# Side-chain preferences at a minibinder interface with bacterial thioredoxin

The starting design was a 76-residue minibinder that lay against bacterial thioredoxin mainly through its second strand and second helix. All structures and binding outcomes described here were computed, not measured.

Target sequence: MSEEKGSVEPRVLSQENFEETINGSKPVLVDFFATWCGPCQMMLPVLHDIAKDEAENSFVVGALNIDDAPDIAAKYGVMSVPSFLVFKDGKEVARMMGAMPKEMLVEKVKSAIK

Starting binder sequence: SEEEYSEEELERAYERILRRLRRRLRREVRRGRPVPFDALVPRRGGEVYPFAQYIRVRREEEVELAVEQFRRFLRQ

Co-folded model of the target and the binder:
Amino acid sequence: MSEEKGSVEPRVLSQENFEETINGSKPVLVDFFATWCGPCQMMLPVLHDIAKDEAENSFVVGALNIDDAPDIAAKYGVMSVPSFLVFKDGKEVARMMGAMPKEMLVEKVKSAIK
Amino acid sequence: SEEEYSEEELERAYERILRRLRRRLRREVRRGRPVPFDALVPRRGGEVYPFAQYIRVRREEEVELAVEQFRRFLRQ
Repeated sequence: MSEEKGSVEPRVLSQENFEETINGSKPVLVDFFATWCGPCQMMLPVLHDIAKDEAENSFVVGALNIDDAPDIAAKYGVMSVPSFLVFKDGKEVARMMGAMPKEMLVEKVKSAIK
Repeated sequence: SEEEYSEEELERAYERILRRLRRRLRREVRRGRPVPFDALVPRRGGEVYPFAQYIRVRREEEVELAVEQFRRFLRQ
């Protein structure tokens, strides 16, 4: 049984850690979600699979509840969920909207961080 | 041909999706509730991907912002 990555969960983002996370050494994929959003819940296992499949990950996977951090959602103009924003060196370099297949999401992220 | 859809076909499909979104948001804006929106989005390479989201607009001005944001997404 492979236990090298014991926790393969998106990093929980909040008002307190968001800026540090997007300014870190790796690009960050942020899932903006809401608990009342069915498509958002369907994407959670997809994000876990991405983290697992990218074991040496060229990017960090984070998740932000828009109801817990409305000022951050407003700063980036996030009016729909799920939304997936890609940050590199603290700057938004791409965004994707809506639930989508895993392979499509990963392709878009990798394209954006190159 | 290297594309399944011409640019004209893609633009027409995108405009139909955007028109449907605008109509849905305008109908719901005074309620301020999250609005489910689903679409089958054609891609330049001929694929069609399912798209699902919830959108919340609270003011009439936000309807056009949401539509424009989605237009930019569709054209990526």

Binder A52 and Y54 in strand 2, and R56 in the following loop, formed backbone hydrogen bonds with target A99, V81 and M79, respectively. Binder Y54 also covered target W36, C37 and P39, while helix 2 rested on target M79, M96 and M97. Each round mutated the best design so far, called the parent.

## Helix 2 and the target methionines

In round 1, E to F at position 62 pushed predicted binding sharply downward. This helix 2 glutamate had rested on target M79. The variant could not be placed reliably, so its contacts offered no explanation.

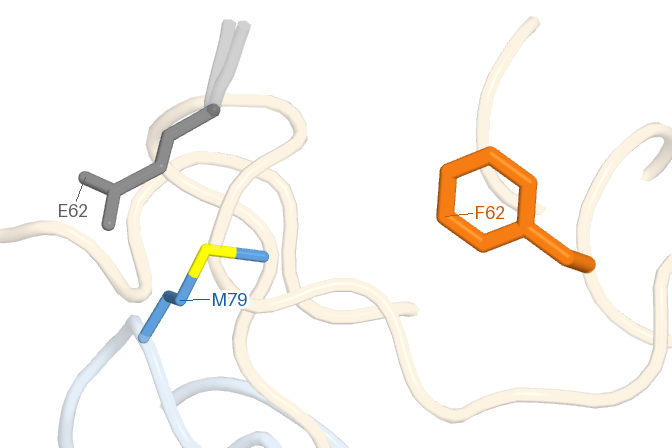
E to F at position 62 near target M79, overlaid on the parent's pose, with the old side chain gray, the new one orange and target residues blue. Dashes in these pictures mark polar contacts in a single prediction; only those that persist from model to model count as bonds in the text.

With F to Y at position 73 applied in round 2, predicted binding was reduced. The helix 2 phenylalanine had touched target M96 and M97, whereas tyrosine reached only M97. The added hydroxyl may have fitted poorly on a rigid ring.

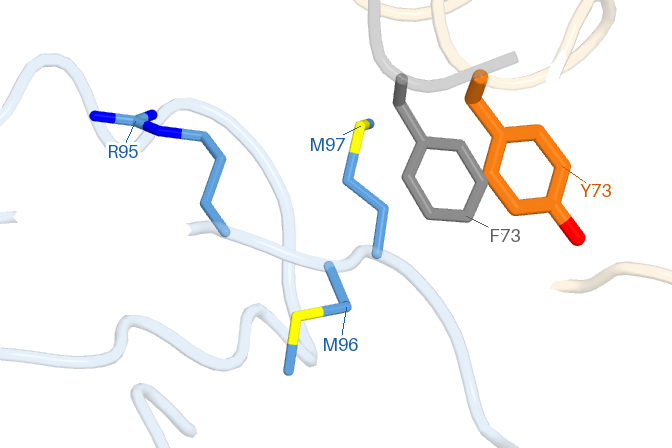
F to Y at position 73, with target R95, M96 and M97.

## Strand 2 and the surface around target W36

The computed outcome of round 3, Y to F at position 54, was a less stable complex. Phenylalanine kept target W36, C37 and the backbone bond to V81 but lost P39. Binder F51 also left target M97 and G98, suggesting that the disturbance spread along the strand.

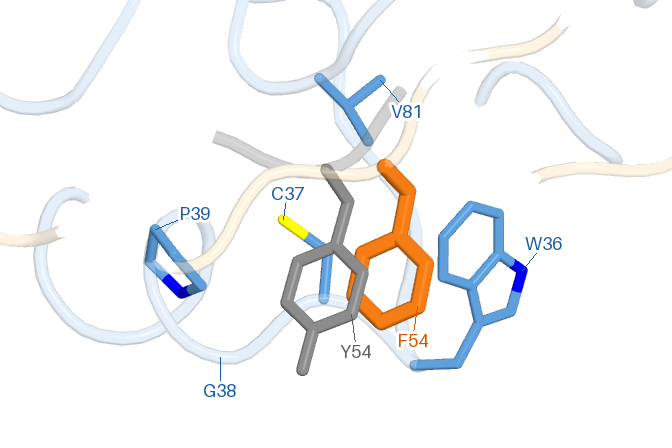
Y to F at position 54, with target W36, C37, P39 and V81.

In round 4, Y to S at position 54 was predicted to leave binding about unchanged, and the parent was retained. Serine kept target W36 and the V81 bond but lost C37 and P39. Binder R56 gained contact with target W36, possibly compensating for the missing ring.

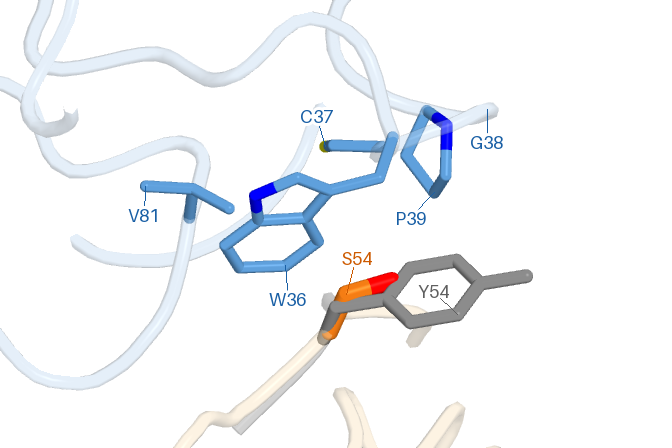
Y to S at position 54, with target W36, C37, P39 and V81.

In round 5, Y to F at position 54 with Q to E at position 69 kept modelled binding roughly steady, and neither was adopted. This time F54 preserved the tyrosine's contacts. In helix 2, residue 69 traded a hydrogen bond to the target G77 backbone for a salt bridge with R95 and packing against M97. That charge pairing may have offset the cost of F54.

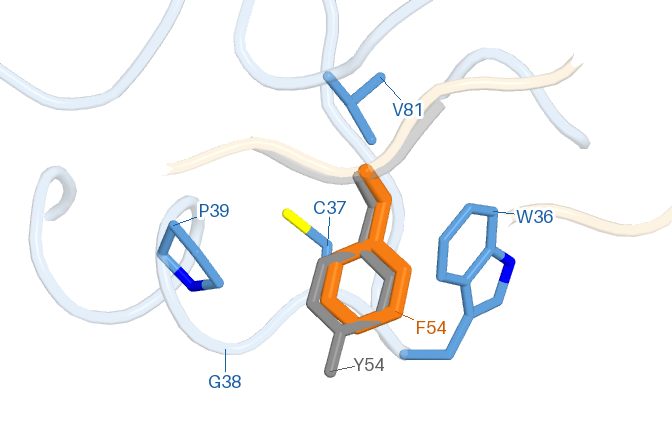
Y to F at position 54 in the double mutant, with target W36, C37, P39 and V81.

Round 6, F to Y at position 51 with Y to R at position 54, drove predicted binding far down. The original strand residues had covered target M97 and G98 and the W36 patch, respectively. Added polarity may have suited these largely nonpolar surfaces poorly, but no dependable structure emerged.

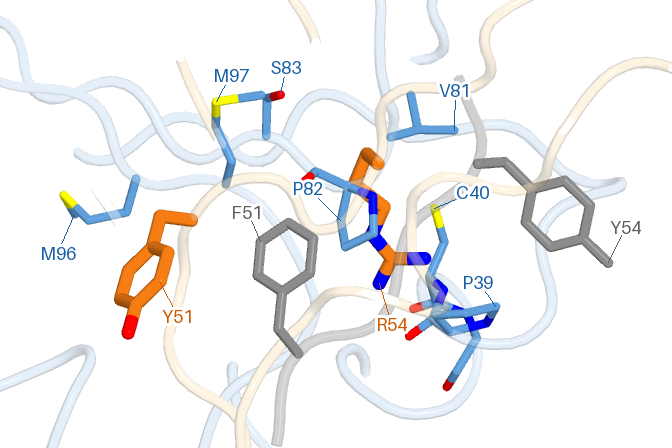
Y to R at position 54 and F to Y at position 51, overlaid on the parent's pose, with target P39, V81, P82 and M97.

## Packing around target M79, M97 and W36

With A to S at position 66 and F to L at position 73 applied in round 7, expected binding was greatly reduced. In the parent's helix 2, A66 had met target M79, and F73 had met M96 and M97. The variant's placement was uncertain, though both mutations plausibly weakened hydrophobic packing.

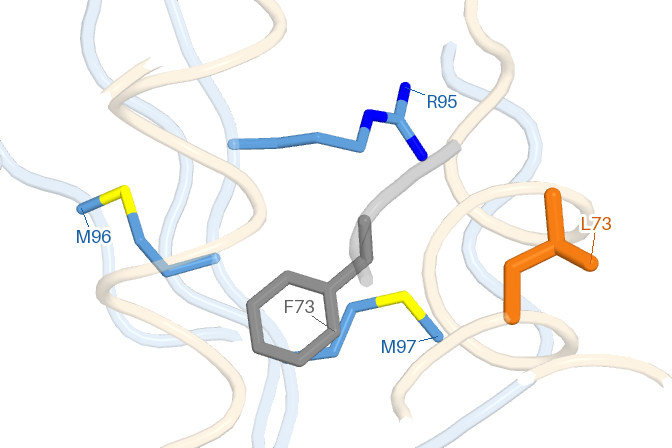
F to L at position 73, overlaid on the parent's pose, with target R95, M96 and M97.

The outcome of round 8, A to I at position 66, was a predicted destabilization of the complex. Isoleucine still touched target M79, and binder Y49 gained target P101, but binder Q69 lost its bond to target G77. The branched side chain may have crowded the helix.

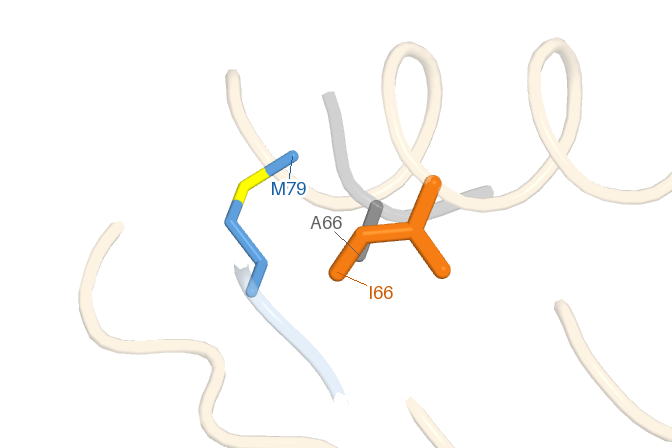
A to I at position 66, with target M79.

In round 9, P to S at position 34 with F to E at position 51 was predicted to weaken binding severely. The binder's loop proline had leaned on target W36, and F51 on target M97 and G98. Polar replacements probably matched these surfaces badly, although the variant had no reliable pose and neither mutation was isolated.

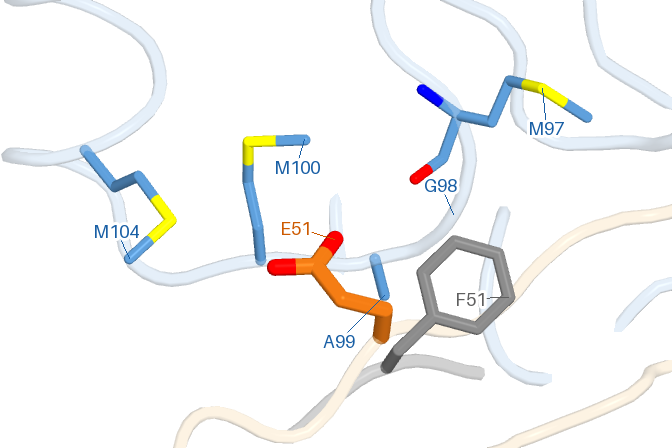
F to E at position 51, overlaid on the parent's pose, with target M97, G98, A99 and M104.

In round 10, P to M at position 34 with Y to R at position 54 lowered computed binding. Both original residues had touched target W36, and the new contacts were uncertain. Arginine at 54 had again accompanied a loss, but was never tried alone.

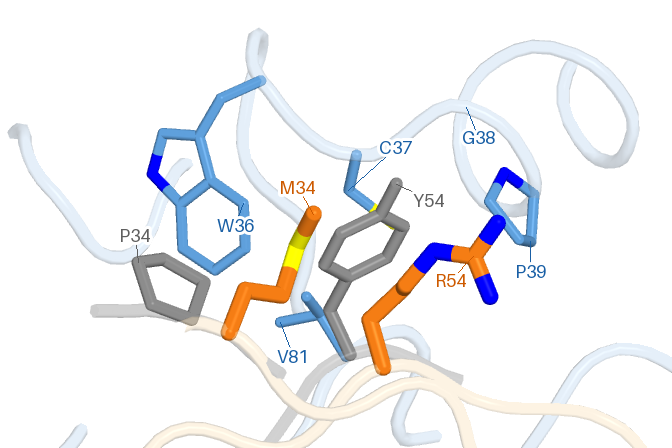
Y to R at position 54 and P to M at position 34, with target W36, C37, P39 and V81.

## The strand and helix facing target S80 and M97

Round 11, Q to H at position 53 with L to W at position 65, pushed predicted binding downward. Strand residue Q53 had hydrogen-bonded to target S80, while helix residue L65 only grazed target M79. Without a trustworthy pose, a lost bond could not be distinguished from excess bulk.

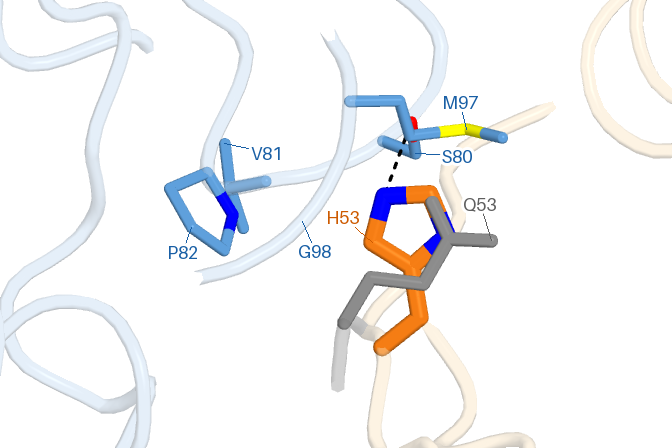
Q to H at position 53, with target S80, P82, M97 and G98.

With F to L at position 73 applied alone in round 12, modelled binding was reduced. Leucine may not have reproduced the ring's reach across target M96 and M97, though its placement was unresolved. The larger loss in round 7 suggested that serine at 66 had carried its own cost.

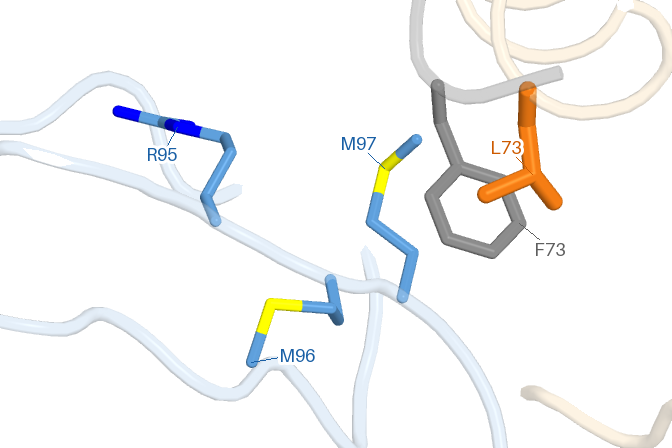
F to L at position 73, with target R95, M96 and M97.

The computed outcome of round 13, F to V at position 51 with Q to E at position 69, was a more stable complex, and this variant became the parent. Valine, a good strand former, kept target G98 but released M97. E69 replaced the bond to target G77 with packing and a salt bridge to R95, and binder F73 gained target M100, M104 and K108. The charge pair plausibly helped, but neither mutation could be credited alone.

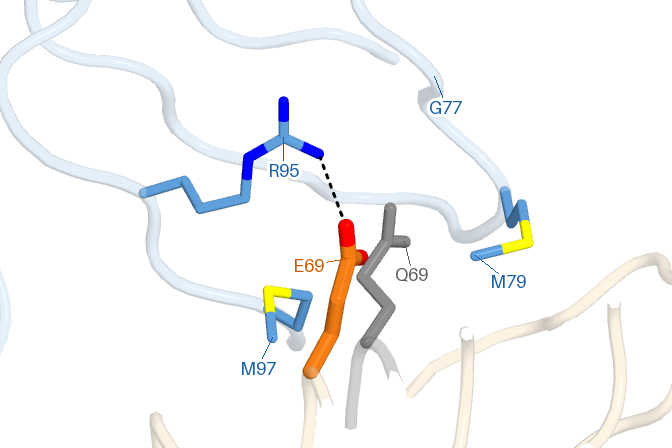
Q to E at position 69, with target G77, M79, R95 and M97.

In round 14, I to F at position 55 was predicted to strengthen binding and was carried forward. Both side chains lay on target S80. Nearby in strand 2, Q53 gained packing on target S80 and hydrogen bonds to the P82 and G98 backbones. Binder V51 lost target G98, and binder A52 lost target P39 and its bond to A99. The larger ring apparently reseated the strand to net advantage.

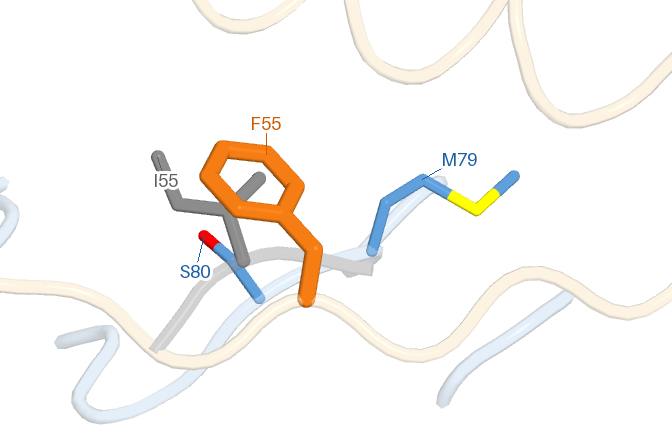
I to F at position 55, with target M79 and S80.

In round 15, A to V at position 39 with F to Q at position 73 raised predicted binding, giving a new parent. Binder residue 39, in strand 1, made no lasting target contact before or after. F73 had by then touched only target M97, whereas Q73 lay against M96 and M97 and hydrogen-bonded to the M97 backbone. Binder R43, P50 and V51 gained target M104, P101 and G98, respectively, while Q53 lost its round 14 gains. Flexible glutamine may have combined packing and backbone bonding as tyrosine and leucine could not, although its effect was not isolated.

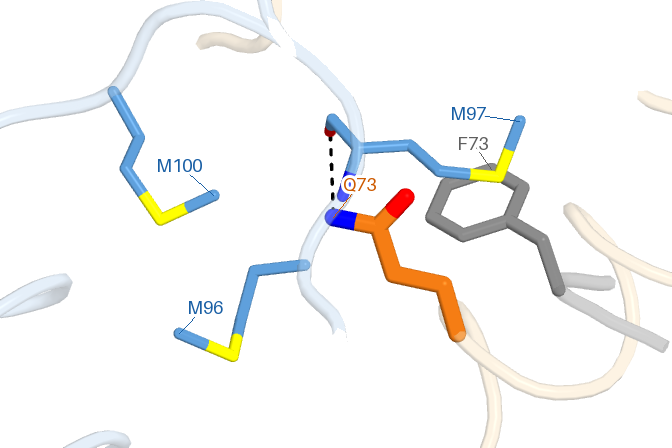
F to Q at position 73, with target M96, M97 and M100.

## Strand 2 and the helix face over target M79

Round 16, Y to W at position 49 with E to F at position 62, sent predicted binding steeply downward. Strand residue Y49 had rested on target M104, while E62 only brushed target M79. The variant lacked a credible pose; given round 1, F62 might have sufficed for the loss.

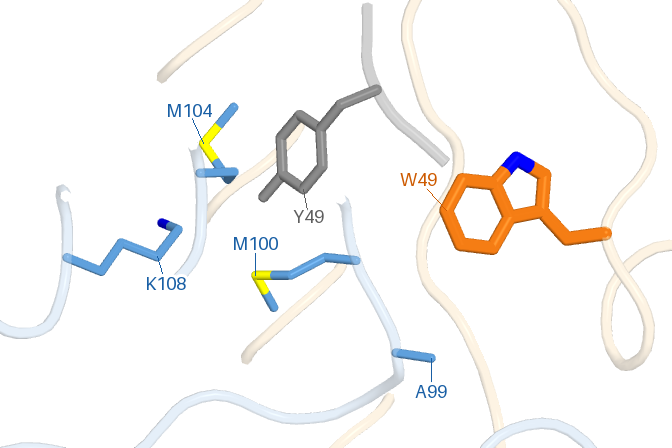
Y to W at position 49, overlaid on the parent's pose, with target M100, M104 and K108.

With Q to R at position 53 and A to L at position 66 applied in round 17, expected binding was much reduced. Both sites kept their target partners, but binder R43, V51 and F55 lost target M104, G98 and M97, respectively. Added bulk may have loosened neighboring contacts, echoing round 8.

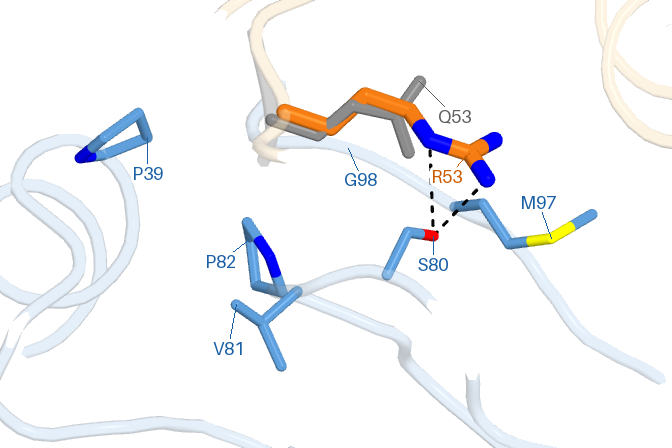
Q to R at position 53, with target S80, M97 and G98.

The modelled outcome of round 18, Y to L at position 54 with L to S at position 65, was a far less stable complex. L54 kept target W36 but lost C37, P39 and the V81 backbone bond, and S65 gave up the leucine's packing on target M79. The binder shifted: its P50 moved from target P101 to P39 and A99, and its P34 and R43 left target W36 and M104. Since serine at 54 had been tolerated, ring removal alone seemed an insufficient explanation.

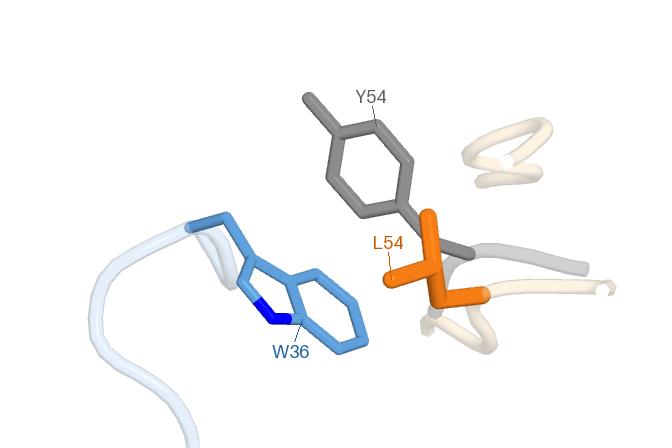
Y to L at position 54 beside target W36, with the parent overlaid on the variant's pose.

## The whole interface

The best design came from round 15 and was predicted to bind far better than the start, with a confidently modelled interface. It carried V39, V51, F55, E69 and Q73.

Final binder sequence: SEEEYSEEELERAYERILRRLRRRLRREVRRGRPVPFDVLVPRRGGEVYPVAQYFRVRREEEVELAVEEFRRQLRQ

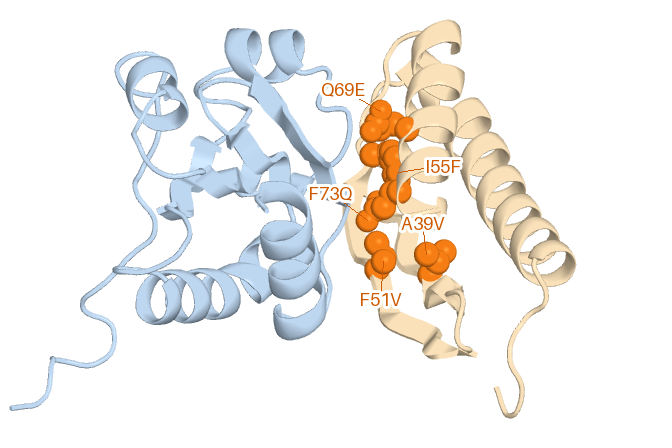
The final complex, with the target pale blue, the binder pale orange and side chains differing from the start as orange spheres.

The predictions favored a binder whose residues 52, 54 and 56 paired with the target backbone at A99, V81 and M79. Around that scaffold, they favored compact valine at 51, glutamine at 53 bonding to target S80, and an aromatic ring at 55 over target S80 and M97. Binder P34, Y54 and R56 covered target W36, with serine tolerated at 54, and binder R56 and R43 formed salt bridges with target D67 and E107.

On helix 2, the preferred combination was leucine at 65 and small alanine at 66 against target M79, an acid at 69 facing target R95, and phenylalanine at 70 with hydrogen-bonding glutamine at 73 on target M97. Support for V39, V51, E69 and Q73 came only from paired mutations. The predictions disfavored phenylalanine at 62, larger or polar residues at 66, leucine or tyrosine at 73, and phenylalanine alone at 54. Within pairs, they also disfavored charged residues at 51, 53 or 54.